The target is a DUF433 domain-containing protein from Archaea.

Target sequence: MVELNEGLFIVKTKGIVGGVARIKGSRVRVSDIAVDYDYHGLSPEEIAEQYPTISASDVHAALSYYRENPGKIREEIKERENAFKER

Starting nanobody, numbered sequentially along the chain: AVQLQASGGGFVQPGGSLRLSCAASGFTFSRSAMNWFRQAPGKEREFVSEIIAGDGRTYYADSVKGRFTISRDNSKNTVYLQMNSLRAEDTATYYCAKLEIDRGSYGATYYWGQGTQVTVSS

Here is the predicted structure of the unmutated complex.
């Protein structure tokens, strides 16, 4: 398994959740955190409460990654919408 | 119930400006992403702009970048669209919308307001 580090807490791994950016050690994608934050208005602490496998530090790291990669993460969110509609 | 009321449309000459407003109720406005869409006769409704809840970032369709500015006032539960340098192709009914992305189903739902007509003609 090849794991590409995208920072201290964010990784991409071929074959895991489509190789998209995720919190290391979990299947929680940066795009999942972005949706909670920007589309549901949850605080980082509220977000961490939704995912038992991640910490508030992990959430802050995901949000920092999102802030630095907003176009890519937005594309991922929009791709998820399209996949849902086609099912 | 989600309610959205768009206003501020009208008749304007090319190069002119209009400011649209959308008053919202029935949901937690400050936690919601808000959108503008438009639909010209005989065409599909198309994305114009989005303002998100968290960092308040804004997004625009390429056709309106640099001419339109979306903004929000959470104290008034209102989203705005400032439209400058208007062109004939901007003629459409403009709709505000609340976008909800379901955490459980991954589906997206738009809640639509009534539209306001913008007509750009010499």
């Amino acid at each position: 398994m090849v794991e590409l580090n995208e920072g201290l807490f964010i990784v991409k791994t071929k074959g895991i959740v489509g190789g998209v950016a995720r919190i290391k050690g979990s299947r929680v994608r940066v795009s999942d955190i972005a949706v909670d934050y920007d589309y549901h208005g949850l605080s980082p602490e509220e977000i961490a409460e939704q995912y038992p496998t991640i910490s508030a530090s992990d959430v802050h790291a995901a949000l920092s990654y999102y802030r630095e990669n907003p176009g890519k993460i937005r594309e991922e969110i929009k791709e998820r919408e399209n996949a849902f509609k086609e099912r | 119930a989600v309610q959205l009321q768009a206003s501020g449309g009208g008749f304007v000459q090319p190069g002119g400006s209009l400011r649209l407003s959308c008053a919202a109720s029935g949901f937690t406005f400050s936690r919601s992403a808000m959108n503008w869409f438009r639909q010209a006769p005989g065409k599909e409704r198309e994305f114009v702009s989005e303002i998100i809840a968290g960092d308040g970032r804004t997004y625009y369709a390429d056709s309106v970048k640099g001419r339109f500015t979306i903004s929000r006032d959470n104290s008034k539960n209102t989203v705005y669209l400032q439209m400058n340098s208007l062109r004939a192709e901007d003629t459409a009914t403009y709709y505000c919308a609340k976008l909800e992305i379901d955490r459980g189903s991954y589906g997206a739902t738009y809640y639509w307001g009534q539209g306001t007509q913008v007509t750009v003609s010499s």

All structures and binding effects described here come from computation, not from measurement.

What happens when E50K reverses a charge in the nanobody's CDR2?

Prediction: The mutant ranks far lower than the starting design, which remains the parent sequence. Binder E50 rests against target Y39, hydrogen-bonds to it and forms a salt bridge with target R74. With lysine there, no reliable binding pose emerges. A likely reason is that the salt bridge is lost and a positive charge now faces the arginine.

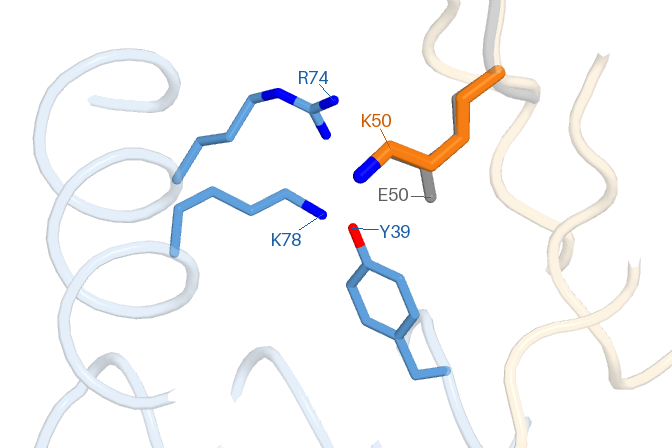
E50K overlaid on the parent's pose, with the old side chain gray, the new one orange and target Y39, R74 and K78 blue. Each close-up shows one of several predicted models, with close polar atoms joined by dashes; some don't hold up in repeat predictions, and the text doesn't count them.

How does E50V+Y106S, which alters both CDR2 and CDR3, fare?

Prediction: It comes out far behind the parent sequence and is set aside. Valine cannot make the polar bonds of binder E50, and serine lacks the ring that binder Y106 lays against target R80. The mutant cannot be placed on the target with confidence, and either mutation could contribute.

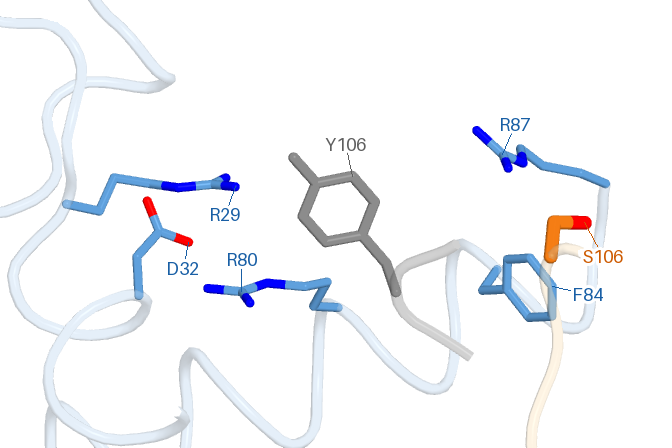
Y106S overlaid on the parent's pose, near target R29, D32, R80, F84 and R87.

What if R31Q+D55N replaces charges in CDR1 and CDR2 with neutral amides?

Prediction: The pair is expected to reduce affinity and is not kept. In the parent sequence, R31 lies against target G41 and pairs with target E46, while D55 hydrogen-bonds to target Y37 and pairs with target R67. Amides cannot form those salt bridges, which may explain the loss, although the mutant's pose is too uncertain to inspect.

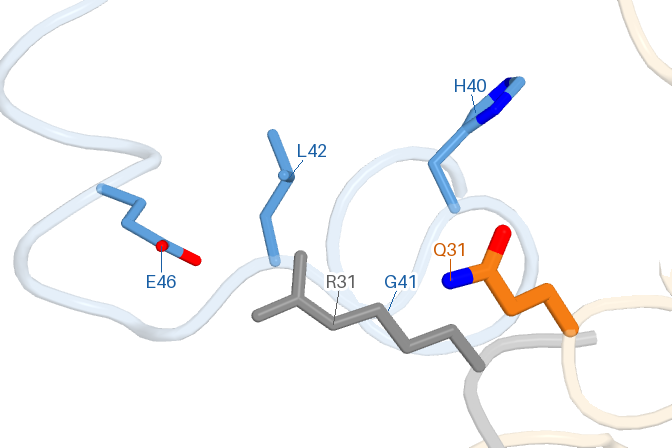
R31Q beside target H40, G41, L42 and E46.

What happens if I52K+R57L moves a positive charge within CDR2?

Prediction: The ranking is about the same, and the parent sequence stays. Like the isoleucine, binder K52 sits against target D38 and Y39. It adds a hydrogen bond to Y39 but brings its charge close to target R74. Binder L57 gives up the arginine's salt bridge to target D38 and hydrogen bond to target Y66. Gains and losses may cancel, or these bonds may count for little.

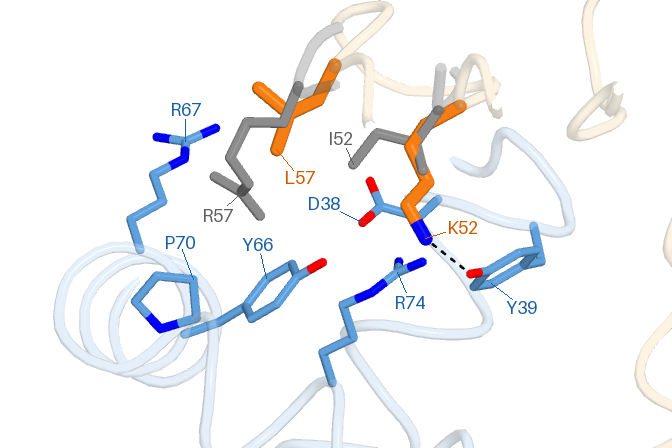
I52K+R57L with target D38, Y39, Y66 and R74.

What does E50L+I101V do, with a leucine in CDR2 and a shorter side chain in CDR3?

Prediction: This mutant falls far behind the parent sequence and is dropped. It has no dependable pose. Valine may fill less of the space that binder I101 occupies against target V35 and Y39, while leucine removes the acid facing target R74. The effects cannot be separated, but lysine, valine and leucine in place of binder E50 all accompany large losses, which points to the glutamate.

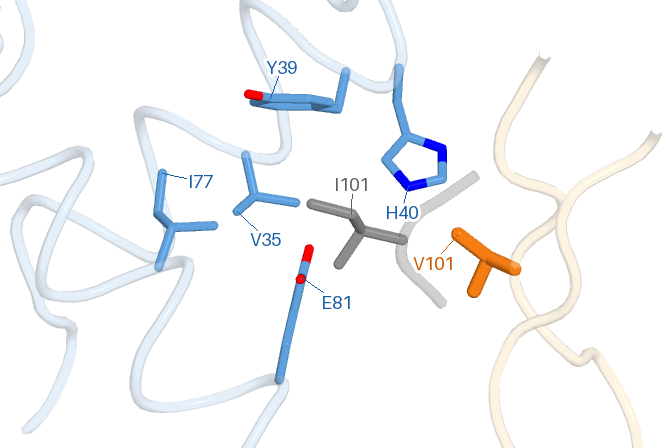
I101V overlaid on the parent's pose, among target V35, Y39, H40, I77 and E81.

What follows when S105G removes a small side chain from CDR3?

Prediction: Expected affinity is essentially unchanged, so the serine stays. Binder S105 leans on target F84, whereas glycine only grazes target R29, R80 and F84. The serine's contact seems to contribute little.

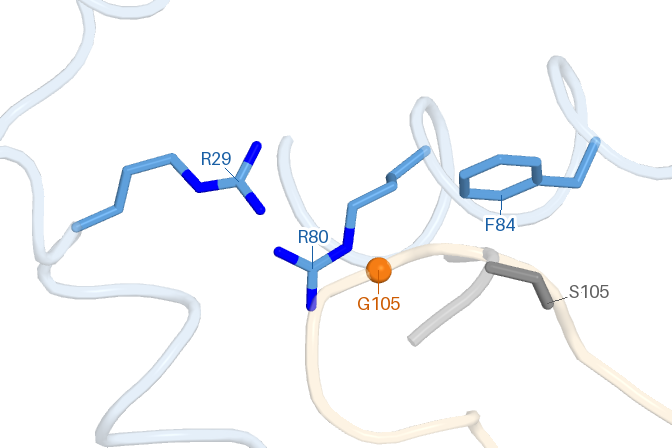
S105G near target R29, R80 and F84, with the parent overlaid on the mutant's pose.

How do the neighbouring CDR2 mutations I52L+A53T compare with the parent sequence?

Prediction: The mutant ranks higher and becomes the new parent sequence. Binder L52 covers target D38 and Y39, as isoleucine does. Binder T53 keeps the main-chain hydrogen bond with target D38 and adds packing against D38 and Y39. Nearby, binder D55 settles against target Y37, though binder E50 loses its packing on target Y39 and binder R57 its bond to target Y66. A snugger loop is a plausible explanation, but neither mutation can be credited alone.

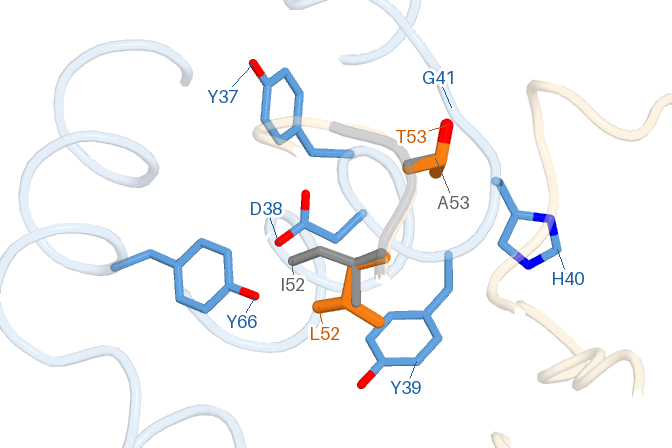
I52L+A53T against target Y37, D38, Y39 and their neighbours.

How does S105G behave in this new background?

Prediction: It again ranks about level with the parent sequence and is not adopted. Here binder S105 hardly reaches target F84. The glycine's backbone hydrogen-bonds to target R80, while binder R103 loses a hydrogen bond to target Y51. In both backgrounds, the serine side chain looks dispensable.

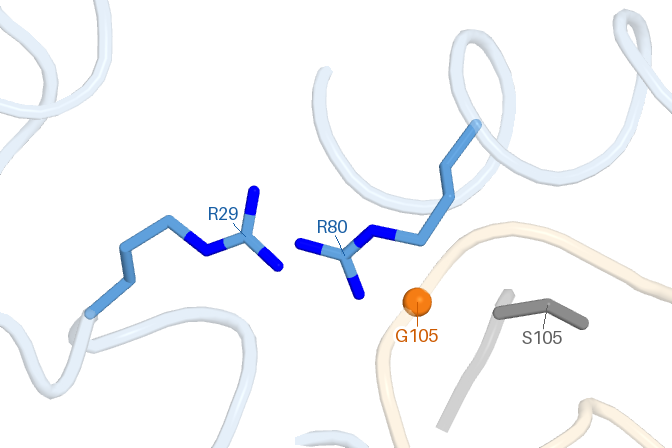
S105G beside target R29 and R80, with the parent overlaid on the mutant's pose.

What is the effect of L99H, which puts a polar ring into CDR3?

Prediction: The mutation is expected to enhance affinity and is carried forward. Binder L99 offers only packing against target Y39. Histidine preserves that contact and adds a hydrogen bond to target E81, which binder I101 now touches too. The ring probably suits a spot bordered by both an aromatic and an acidic residue, since it can serve each of them.

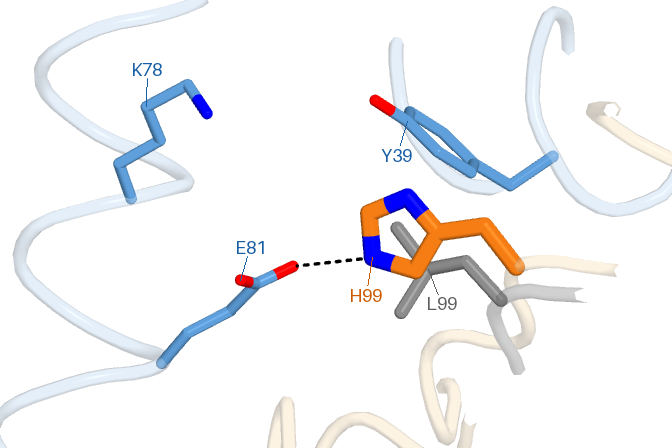
L99H with target Y39, K78 and E81.

Where does T53K+R103H, changing CDR2 and CDR3 together, land?

Prediction: It lands far behind the parent sequence and is discarded. Binder R103 forms a salt bridge with target D36, stretches along target H40 and Q50, and hydrogen-bonds to target Y51. Histidine hydrogen-bonds to D36 and Y51 but loses the salt bridge and the packing. Binder K53 retains the threonine's contacts and reaches target G41. The arginine's lost contacts are the visible cost, though the long, charged lysine may also be responsible.

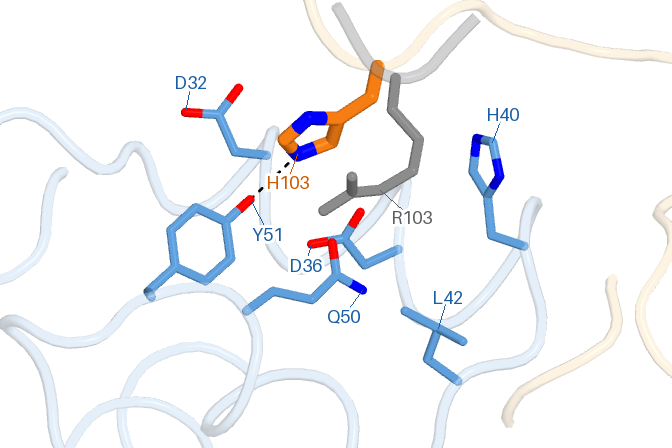
R103H among target D36, H40, Q50 and Y51.

What if Y59E trades an aromatic ring in CDR2 for an acid?

Prediction: The mutant ranks lower, so the parent sequence keeps its tyrosine. Binder Y59 lies against target R74, whereas glutamate forms salt bridges with target R74 and K78. Those look attractive, but a charged group must shed water to pair up, and the ring's broad contact with the arginine may be worth more.

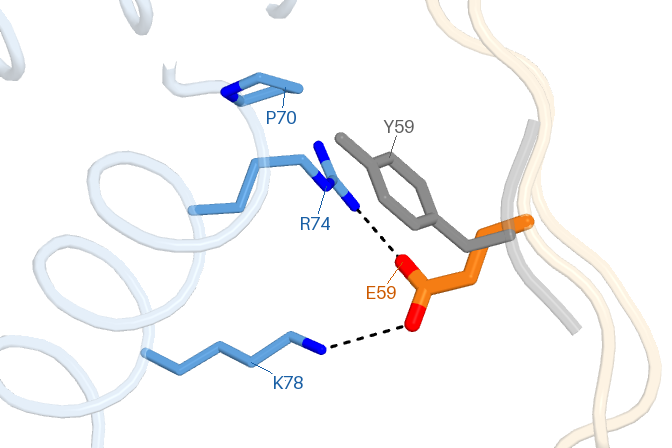
Y59E facing target P70, R74 and K78.

How does CDR2 respond to the methyl group added by G54A?

Prediction: This mutation is expected to reduce affinity and is left out. The backbone of binder G54 hydrogen-bonds to target D38. Alanine loses that bond and touches target Y37 instead, while binder T53 gains hydrogen bonds to the target backbone at Y37 and D38. The loop appears to adjust, but the contacts do not clearly explain the decline.

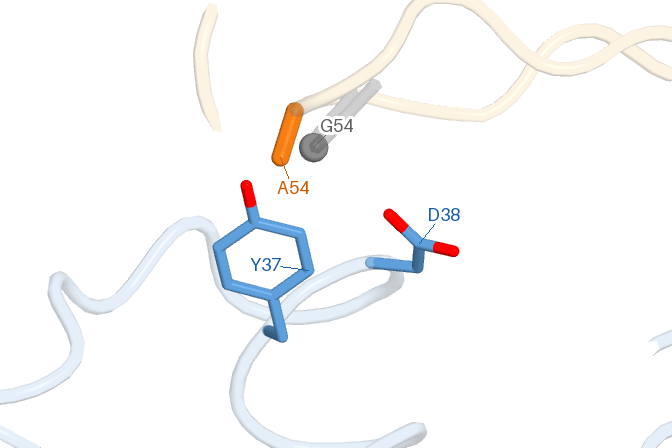
G54A next to target Y37 and D38.

What comes of S32H, which places a larger side chain in CDR1?

Prediction: The mutant comes out behind the parent sequence, and serine is retained. Whether serine or histidine, this binder residue only brushes target Y39, so the contacts offer no explanation for the lower rank.

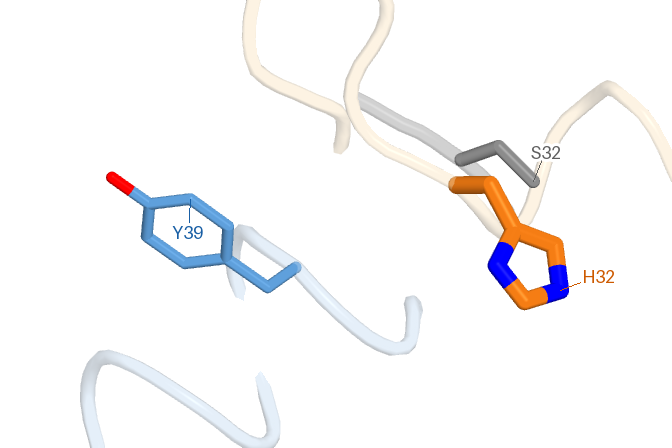
S32H near target Y39.

What about T53A+G54N, which restores alanine at one CDR2 position and puts an amide at the next?

Prediction: The pair comes out ahead and becomes the parent sequence. Binder A53 holds the same contacts with target D38 as threonine. Binder N54 exchanges glycine's bond to D38 for hydrogen bonds to the target backbone at Y37 and L42, and nestles against target Y37 and G41. Binder R31 also gains a main-chain bond with target G41. An amide can satisfy backbone groups as a methyl cannot, which may explain the contrast with G54A, although T53A could share the credit.

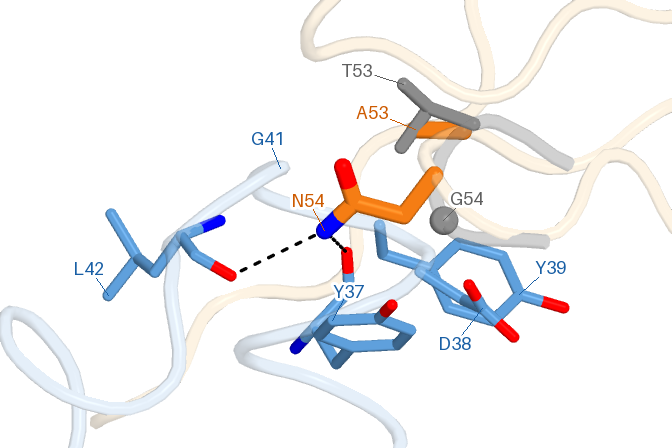
T53A+G54N alongside target Y37, D38, Y39, G41 and L42.

How does A53R, with a long, positively charged side chain in CDR2, compare?

Prediction: It ranks far lower, leaving the parent sequence in place. Binder R53 preserves the alanine's contacts with target D38 and extends to target G41. Meanwhile, binder N54 no longer rests against G41, and binder D55 loses its packing against target Y37. New contacts from binder R57 to target D38 and Y66 do not rescue the mutant. The arginine may crowd its neighbours, a reading consistent with the large loss for the mutant carrying lysine here.

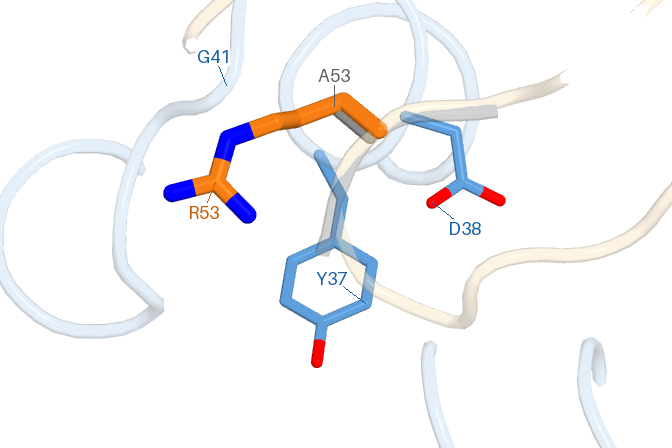
A53R beside target Y37, D38 and G41.

What results from D55G+I101F, which removes a side chain in CDR2 and enlarges one in CDR3?

Prediction: The combination is expected to reduce affinity sharply and is not carried forward. Binder D55 hydrogen-bonds to target Y37 and D38 and forms a salt bridge with target R67. Glycine removes a negative charge near D38 but forfeits all those bonds. Binder F101 keeps the isoleucine's contacts and also reaches target I77. Losing the aspartate is a plausible cause, in line with the decline for R31Q+D55N, but the bulkier ring cannot be ruled out.

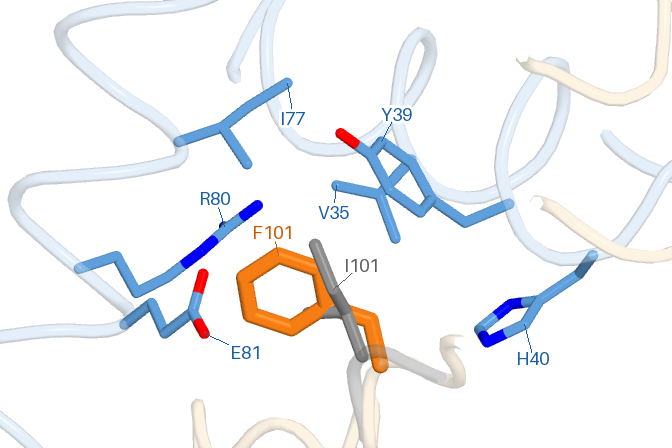
I101F among target V35, Y39, H40, I77 and E81.

The best design overall carries I52L+G54N+L99H, with position 53 back at alanine. It ranks far higher than the starting nanobody, and its interface is predicted with confidence.

Final sequence: AVQLQASGGGFVQPGGSLRLSCAASGFTFSRSAMNWFRQAPGKEREFVSEILANDGRTYYADSVKGRFTISRDNSKNTVYLQMNSLRAEDTATYYCAKHEIDRGSYGATYYWGQGTQVTVSS

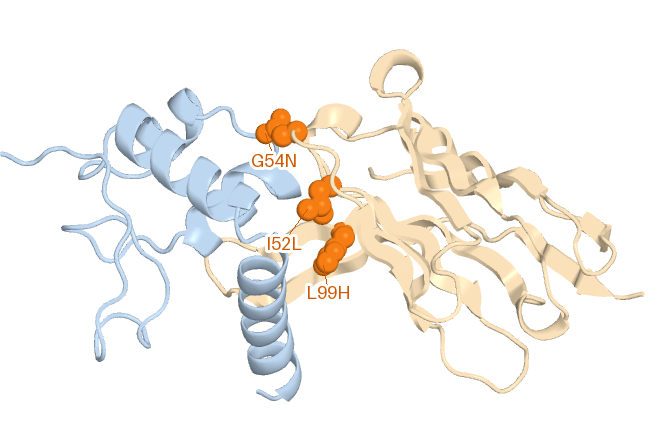
The whole final complex, with the target pale blue, the binder pale orange and the side chains of I52L+G54N+L99H as orange spheres.

The predictions favor a binder that surrounds the target stretch from V35 to L42, especially Y39, with close packing and well-placed polar groups. In CDR2, that means glutamate at 50 for target Y39 and R74, a packing residue such as leucine at 52, and a small residue, alanine or threonine, at 53. The best-ranked design also has an amide at 54 to bond with the target backbone, an acid at 55 for target R67 and an aromatic ring at 59 against target R74.

In CDR3, the predictions favor histidine at 99, touching both target Y39 and E81, and the retention of isoleucine at 101 and arginine at 103, which pairs with target D36. In CDR1, arginine at 31 complements target E46. The evidence for positions 31, 52, 55, 101 and 103, and for asparagine at 54, comes only from paired mutations and is less certain.

The changes to avoid, by these predictions, are removing the acid at binder position 50, placing a long basic side chain at 53, and introducing alanine at 54, glutamate at 59 or histidine at 32. Binder position 105 tolerates glycine, and 57 also appears forgiving. An added salt bridge does not by itself raise predicted affinity, so each new contact has to be weighed against those it displaces.